# Nanobody recognition of a clostridial DUF503 protein

The target was a DUF503 domain-containing protein from Clostridia.

Target sequence, possibly one domain of the protein: MPFRCFEAAFVIPGAESLKDKRMVVRSVKDRIRSRFNVSVAESADNDKWQRCALCFAVAASDNASAERIKQDIIGFLGSEPRIEVTQIREGT

Starting nanobody, numbered sequentially along the chain: QVQLVESGGGLVQAGGSLRLSCAASGFTDRIITMHWYRQAPGKEREWVAAIVVSSGITHYADSVKGRFTISRDNAKNTVYLQMNSLKPEDTAVYYCNVRTLSSGGTITKYWGQGTQVTVSS

Computed backbone of the complex, before any changes:
């Protein structure tokens, strides 16, 4: 079955503490899971309190559906005002 | 050349309506989201609304929910902001913002020049 694995790197310009970062990241992850059928986790690039990366795994019935879900997730992240997405990287 | 051209600003009485437009042209990378921001004199630029190009999902700042509607025309890469029930505190320069995704995965932001909206009491 076709899969899309990707990572979104972003900054949280308004975060003033690790607590602020965790709240925003948790909120974004919860909203992604409630809206999309996707596996989401924080990636290893989360060592700066204003910098984050989330990794995603999408499974679908065909390549077109998997790509559409990926693009919808990227668009959703790009529309979230609390974060600023900077890079999308393809997974292996 | 990439261009963002805002229009539709002006002077209106409180309670009135305006419709802003932003025409996007010259983009070779895929537009993923389109936004409206605003900046009142002496204040930081603030986010107002966003639309996701692929899904049509919209988001709004709490201060404008129920009064403002963002929409777009797929055929022209044009985004609109319908502003109803305008208040004096909505007075600002309104900016169009477009975000693109390159084939290399880079997200780039583009800004328009802005259009003035003035709401008198």

All structures and changes in binding described here were predicted by computation, and none was measured.

## CDR3 and CDR2 along the target's strand and helix

The first variant carried L101H in the nanobody's CDR3, and predicted affinity fell sharply. Leu101 had rested against the target's Ile74 and Ile88, linking a helix and a strand. With histidine, the complex could not be placed reliably, so its contacts were unknown. A polar ring may have suited this hydrophobic patch poorly.

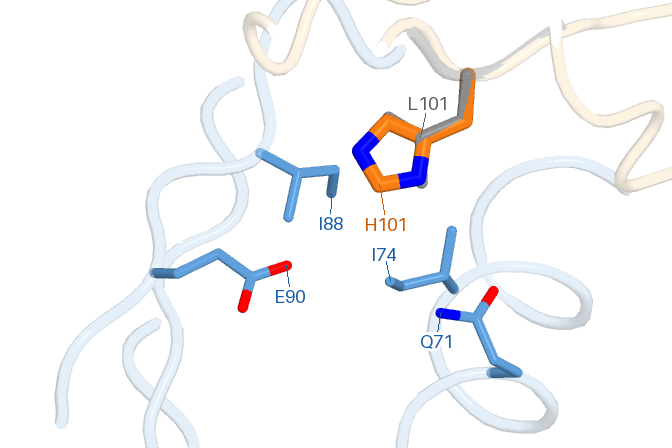
L101H beside target Gln71, Ile74, Ile88 and Glu90, with the old side chain in gray, the new one in orange and target residues in blue. These views use one predicted model apiece and draw its polar contacts as dashes; the discussion ignores those that don't recur across predictions.

Combining R99K and G105P in CDR3 gave weaker predicted binding than the starting design. Lys99 formed a hydrogen bond to the backbone of target Gly78, which arginine had only grazed. Pro105 kept the backbone bond to target Ile88, but positions 104 and 105 both lost their bonds to target Gln87. Proline has no amide hydrogen and restricts the backbone, which may have contributed.

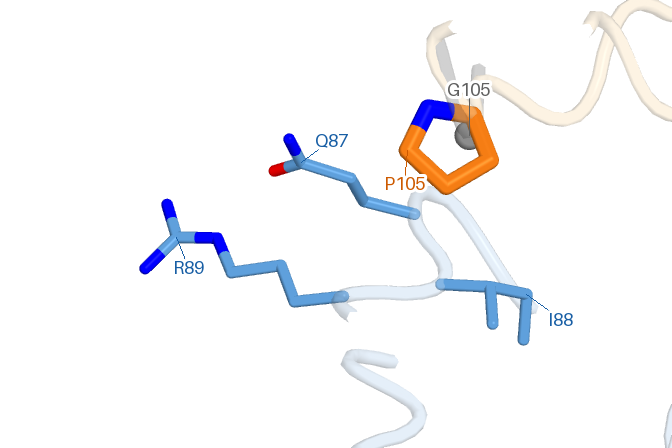
G105P with target Gln87, Ile88 and Arg89.

With S55H in CDR2, predicted affinity dropped steeply. Ser55 had hardly reached the target's helical Asp72, whereas histidine lay against it and formed a hydrogen bond. These added contacts did not explain the loss.

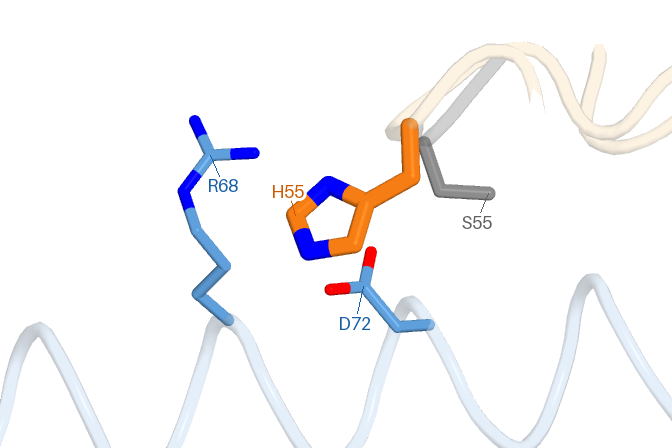
S55H with target Arg68 and Asp72.

The CDR3 replacement I107V raised predicted affinity, and this variant became the best design so far. Like isoleucine, valine lay against target Val85 and Thr86 and made a backbone hydrogen bond with Thr86. Elsewhere, the nanobody's Arg30 lost its packing against target Gln71. The shorter side chain may have fitted the strand more easily, though no new contact accounted for the gain.

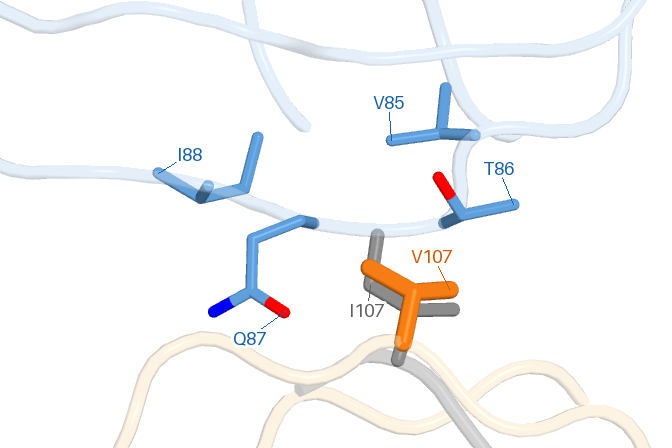
I107V with target Val85, Thr86, Gln87 and Ile88.

Predicted binding was much weaker when S55L and G105N were added to the Val107 design. Leu55 leaned on target Asp72, and the nanobody's Val52 reached target Phe76. Asn105 kept the backbone bond to target Ile88 and gained a hydrogen bond to Glu90, but the bonds from positions 104 and 105 to target Gln87 disappeared. Either replacement could have been responsible.

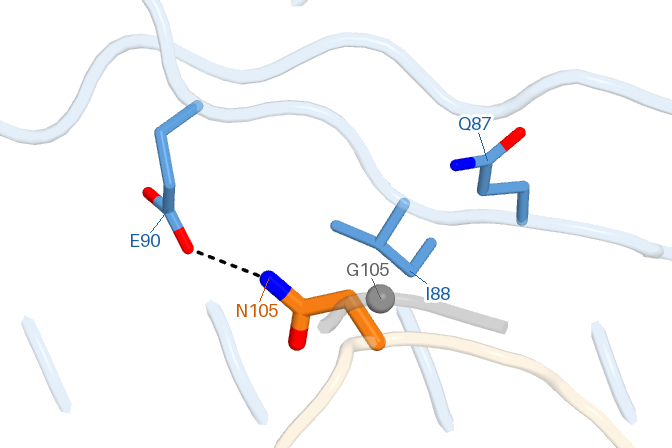
G105N with target Gln87, Ile88 and Glu90.

S55K alone also brought a large fall in predicted affinity. Lysine might have been expected to pair with target Asp72, which serine scarcely touched, but no dependable binding arrangement emerged. Together with histidine and leucine, it suggested that position 55 accommodated large side chains poorly, whatever their charge.

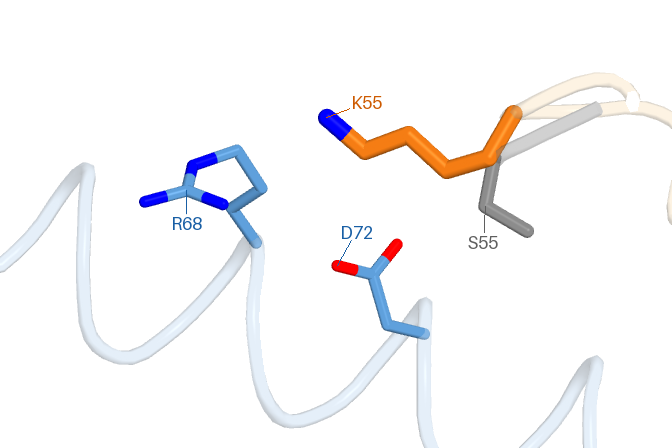
S55K with target Arg68 and Asp72.

## The helix face around Gly75 and Gly78

The next variant paired T33A in CDR1 with V52A in CDR2, and predicted binding was stronger. Ala33 stayed against target Gly78 and Ser79, giving up threonine's contact with Gly75 and its hydrogen bond to the Gly78 backbone. Ala52 still covered target Gly75. The nanobody's Ser54 now nestled against target Gln71 and Asp72, and Ser55 against Asp72.

Glycines leave a helix surface exposed, so smaller partners plausibly let CDR2 settle closer, although neither alanine could be credited separately. Both were carried forward with Val107 as the best design so far.

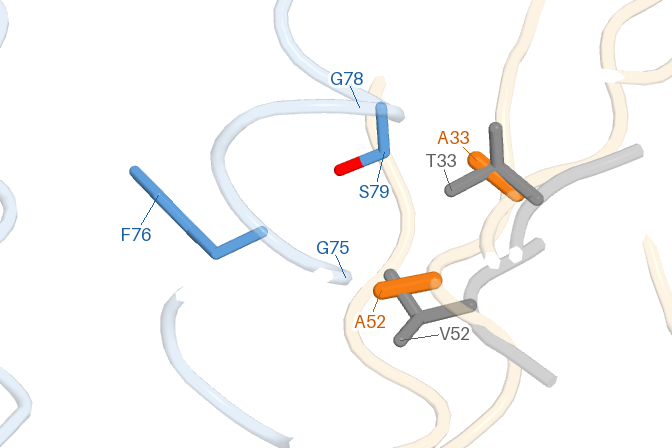
T33A and V52A with target Gly75, Phe76, Gly78 and Ser79.

## CDR3 and the adjoining loops

Made by itself, R99K left predicted affinity about the same, and it was not kept. Arginine had brushed target Gly78 and Ile83, and lysine brushed Gly78 and Glu84, while the nanobody's Lys109 lost its packing against Glu84. This pointed to G105P as the likelier cause of the earlier paired loss, though the background had since changed.

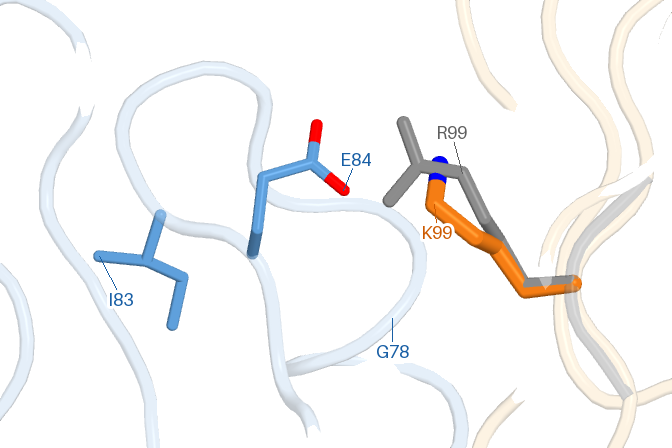
R99K with target Gly78, Ile83 and Glu84.

L101I with T108S made little difference to predicted binding. Ile101 retained target Ile88 but lost Ile74, and neither residue at 108 touched the target consistently. The nanobody's Thr106 gained a hydrogen bond to target Gln87, while Ser54 lost its packing against Asp72. Keeping an aliphatic side chain at 101 appeared tolerable, but the pair was not adopted.

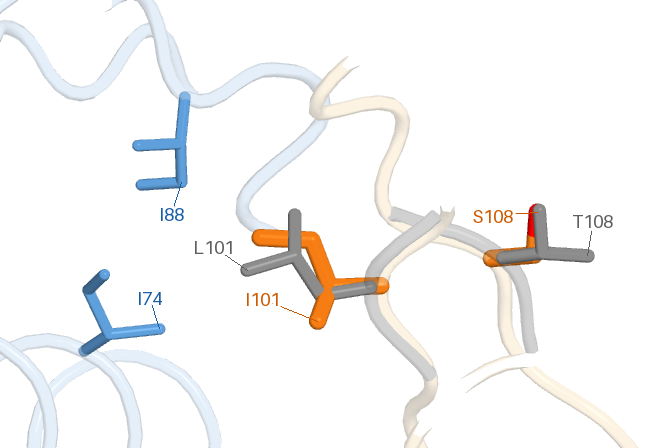
L101I and T108S with target Ile74 and Ile88.

Predicted affinity also held steady with S55A and V107A, leaving the best design so far unchanged. Ala55 still met target Asp72, and Ala107 preserved the contacts with target Val85 and Thr86, including the backbone bond. Unless the two effects cancelled, neither the serine hydroxyl nor the valine branches were essential.

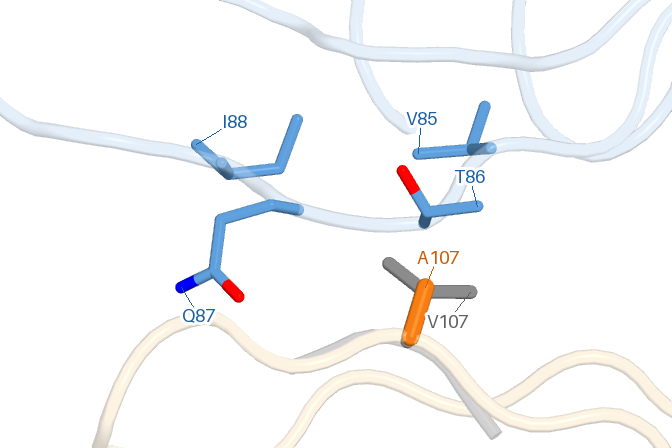
V107A with target Val85, Thr86, Gln87 and Ile88.

Two tyrosines, I32Y in CDR1 and L101Y in CDR3, lowered predicted affinity. Tyr32 extended isoleucine's contact with target Ile74 to Gly78 and Ile88. Tyr101 kept leucine's partners and added hydrogen bonds to target Gln71 and Glu90. The nanobody's Arg30 exchanged its bond to target Gln71 for a salt bridge with Glu67, and His59 and Val107 gained contacts. However, its Ala33 and His35 both lost their packing against target Ser79, suggesting that the rings had disturbed the close fit on the helix.

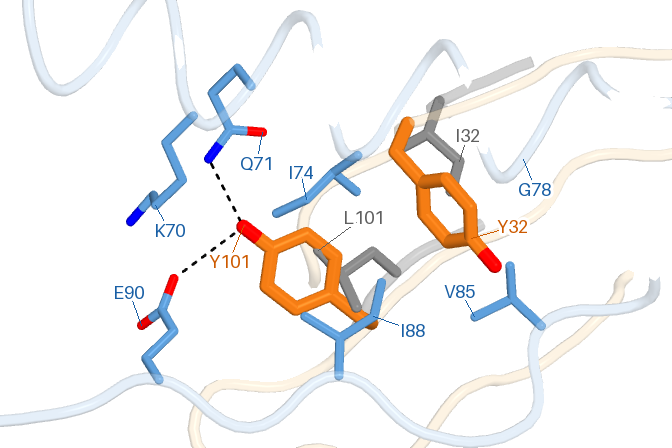
L101Y and I32Y with target residues including Gln71, Ile74, Gly78, Ile88 and Glu90.

## CDR2 and the surrounding contacts

H59L in CDR2 produced no clear change in predicted binding and was not retained. Leucine preserved histidine's packing against target Phe76 and Ser79 but could not make its hydrogen bonds to Arg31 and Ser79. The nanobody's Ile57 gained contact with target Phe36. Nonpolar contact may have compensated for the missing bonds.

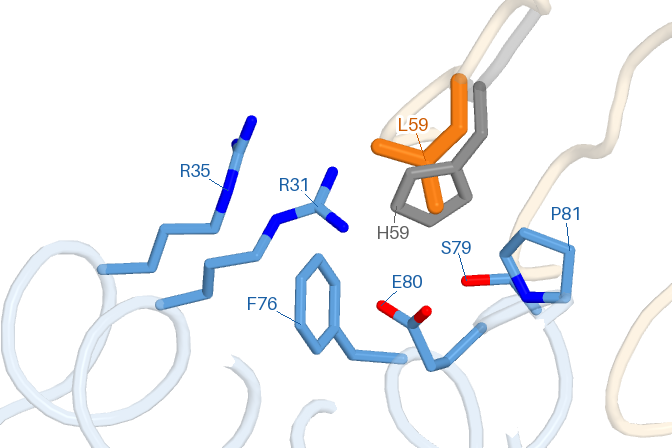
H59L with target residues including Arg31, Phe76 and Ser79.

After S55T, predicted affinity was essentially unchanged, so serine stayed. Threonine still lay against target Asp72, although the neighboring Ser54 lost its packing against target Gln71 and Asp72. This modest enlargement was consistent with a site that accepted small residues.

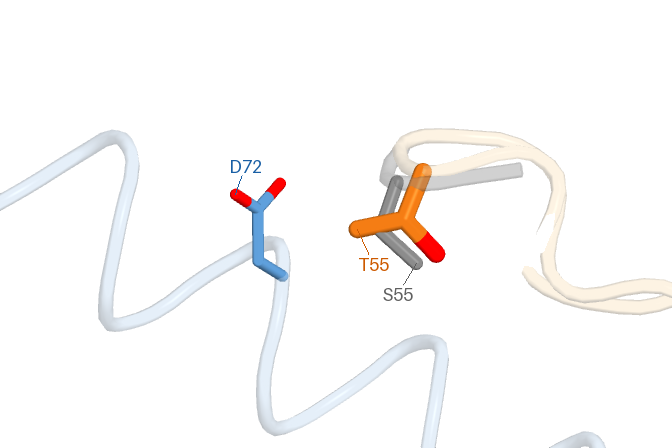
S55T with target Asp72.

The variant with I51P in CDR2 and G104V in CDR3 had far weaker predicted binding. Position 51 remained in only marginal contact with target Ser79, while Val104 lost glycine's backbone bond to target Gln87. The nanobody's Arg99 gained a bond to the target's Gly78 backbone, but Ala33, Ala52 and Ser54 each lost a helix contact. Proline may have distorted the base of CDR2, or valine may have strained CDR3.

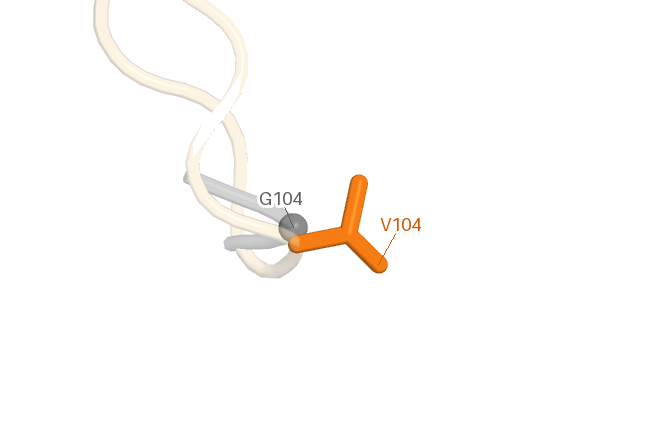
G104V, with no target residue close enough to be drawn.

Predicted affinity fell heavily with S54R and V107Y. Arg54 replaced serine's hydrogen bond to target Asp72 with a salt bridge and reached Arg68. Tyr107 kept the strand contacts, spread to target Ile74, Gly78 and Ile88, and bonded to the Ile74 backbone. The richer contacts did not explain the result, although crowding or the approach of two arginines could have carried a cost.

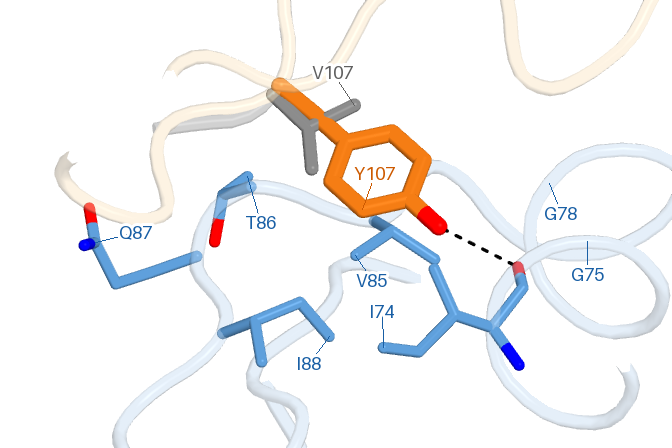
V107Y with target Ile74, Gly75, Gly78 and Val85 through Ile88.

## CDR1 and the interface margins

A33G weakened predicted binding. Alanine had fitted against target Gly78 and Ser79, whereas glycine only skimmed Gly78, and the nanobody's Ile32 now leaned on that residue. The alanine methyl group probably filled a useful space, and glycine may also have loosened the loop.

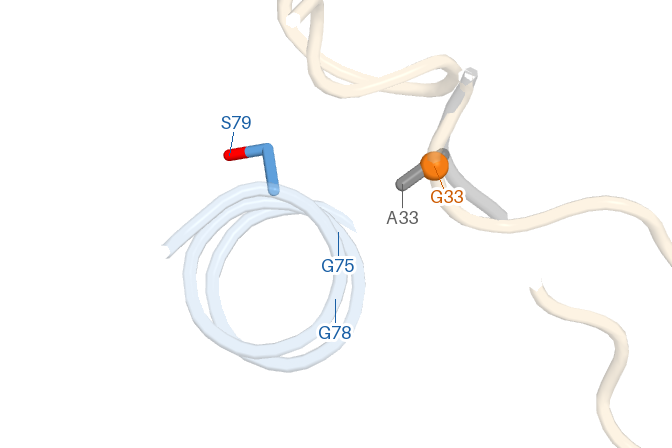
A33G with target Gly75, Gly78 and Ser79.

For I32F with G105V, the fall in predicted affinity was large. Phe32 kept target Ile74 and added Gly78, but the nanobody's Ala33 lost target Ser79 and Leu101 lost Ile74. Val105 preserved the backbone bond to target Ile88, yet both glycine-mediated bonds to Gln87 vanished. That loss accompanied every replacement at 105, suggesting a need for glycine's backbone freedom, though none was tested alone.

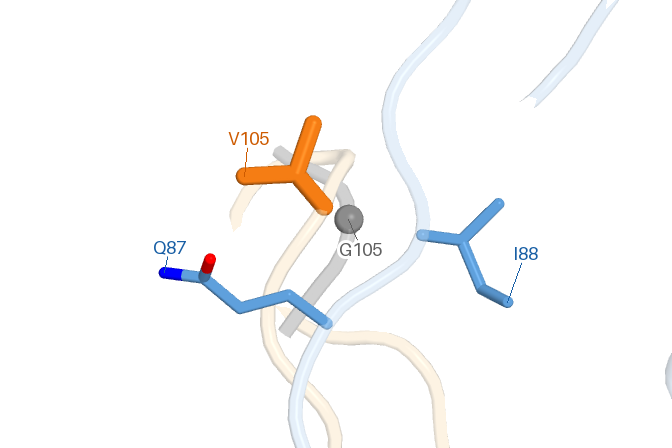
G105V with target Gln87 and Ile88.

R30Y in CDR1 left predicted binding much as it was and was not carried forward. Arginine's hydrogen bond to target Gln71 disappeared, and tyrosine found no lasting partner. The bond apparently contributed little.

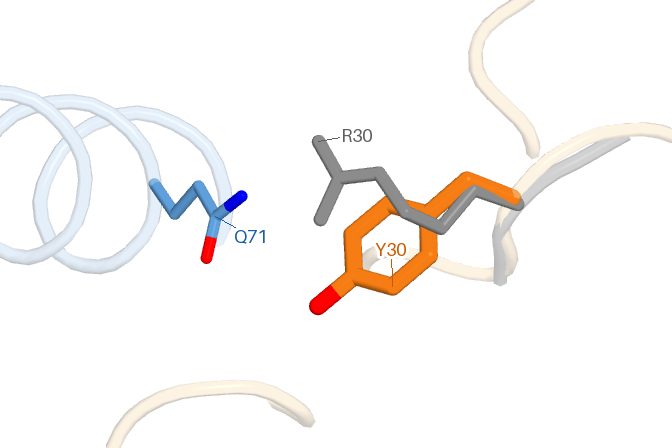
R30Y with target Gln71.

With I57E in CDR2, predicted affinity again stayed level. Glutamate traded isoleucine's packing against target Arg35 and Phe76 for a salt bridge with Arg35. The nanobody's Ser55 lost its packing against target Asp72, and His59 lost its bond to Arg31. The charge pair may simply have offset these losses, and Ile57 was retained.

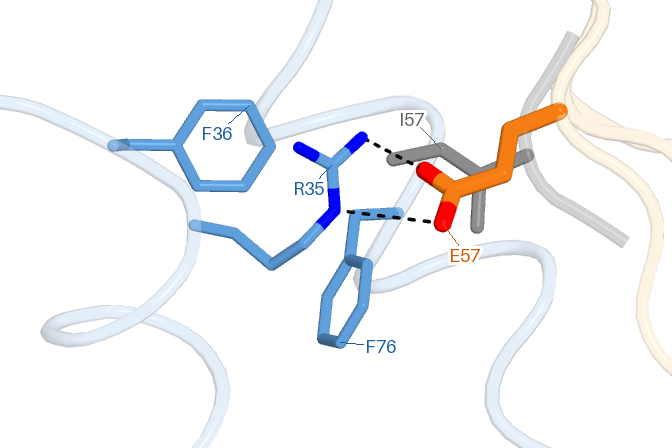
I57E with target Arg35, Phe36 and Phe76.

## What the target favored

The best design overall carried T33A, V52A and I107V. Its interface was modelled with confidence, and its predicted binding was far stronger than that of the starting nanobody.

Final sequence: QVQLVESGGGLVQAGGSLRLSCAASGFTDRIIAMHWYRQAPGKEREWVAAIAVSSGITHYADSVKGRFTISRDNAKNTVYLQMNSLKPEDTAVYYCNVRTLSSGGTVTKYWGQGTQVTVSS

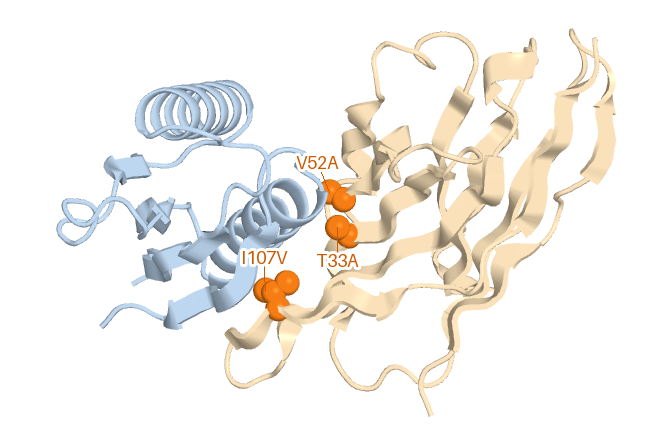
The final complex, with the target in pale blue, the nanobody in pale orange and side chains that differ from the start as orange spheres.

On the target's helix, the predictions favored small partners for Gly75, Gly78 and Ser79: alanines at nanobody positions 33 and 52, with glycine at 33 apparently too small. Beside target Asp72, they favored serine, alanine or threonine at 55. The nanobody's His35 bonded to the target's Gly78 backbone and Trp47 covered Pro81, but neither was varied.

Along the target's strand, the favored arrangement kept the nanobody's Gly104 and Gly105 for backbone bonds to Gln87 and Ile88, with a compact nonpolar residue at 107 against Val85 and Thr86. The untested Lys109 supplied a salt bridge to target Glu84. Aliphatic residues at 32 and 101 suited the patch formed by target Ile74 and Ile88, while positions 30, 57, 59 and 99 each tolerated a replacement.

The predictions argued against histidine at 101 and large residues at 55. Less certainly, because these changes came in pairs, they disfavored aromatic rings at 32, 101 or 107, proline at 51, arginine at 54 and replacement of Gly104 or Gly105. Overall, they favored a close fit with intact backbone hydrogen bonds over extra contacts from larger side chains.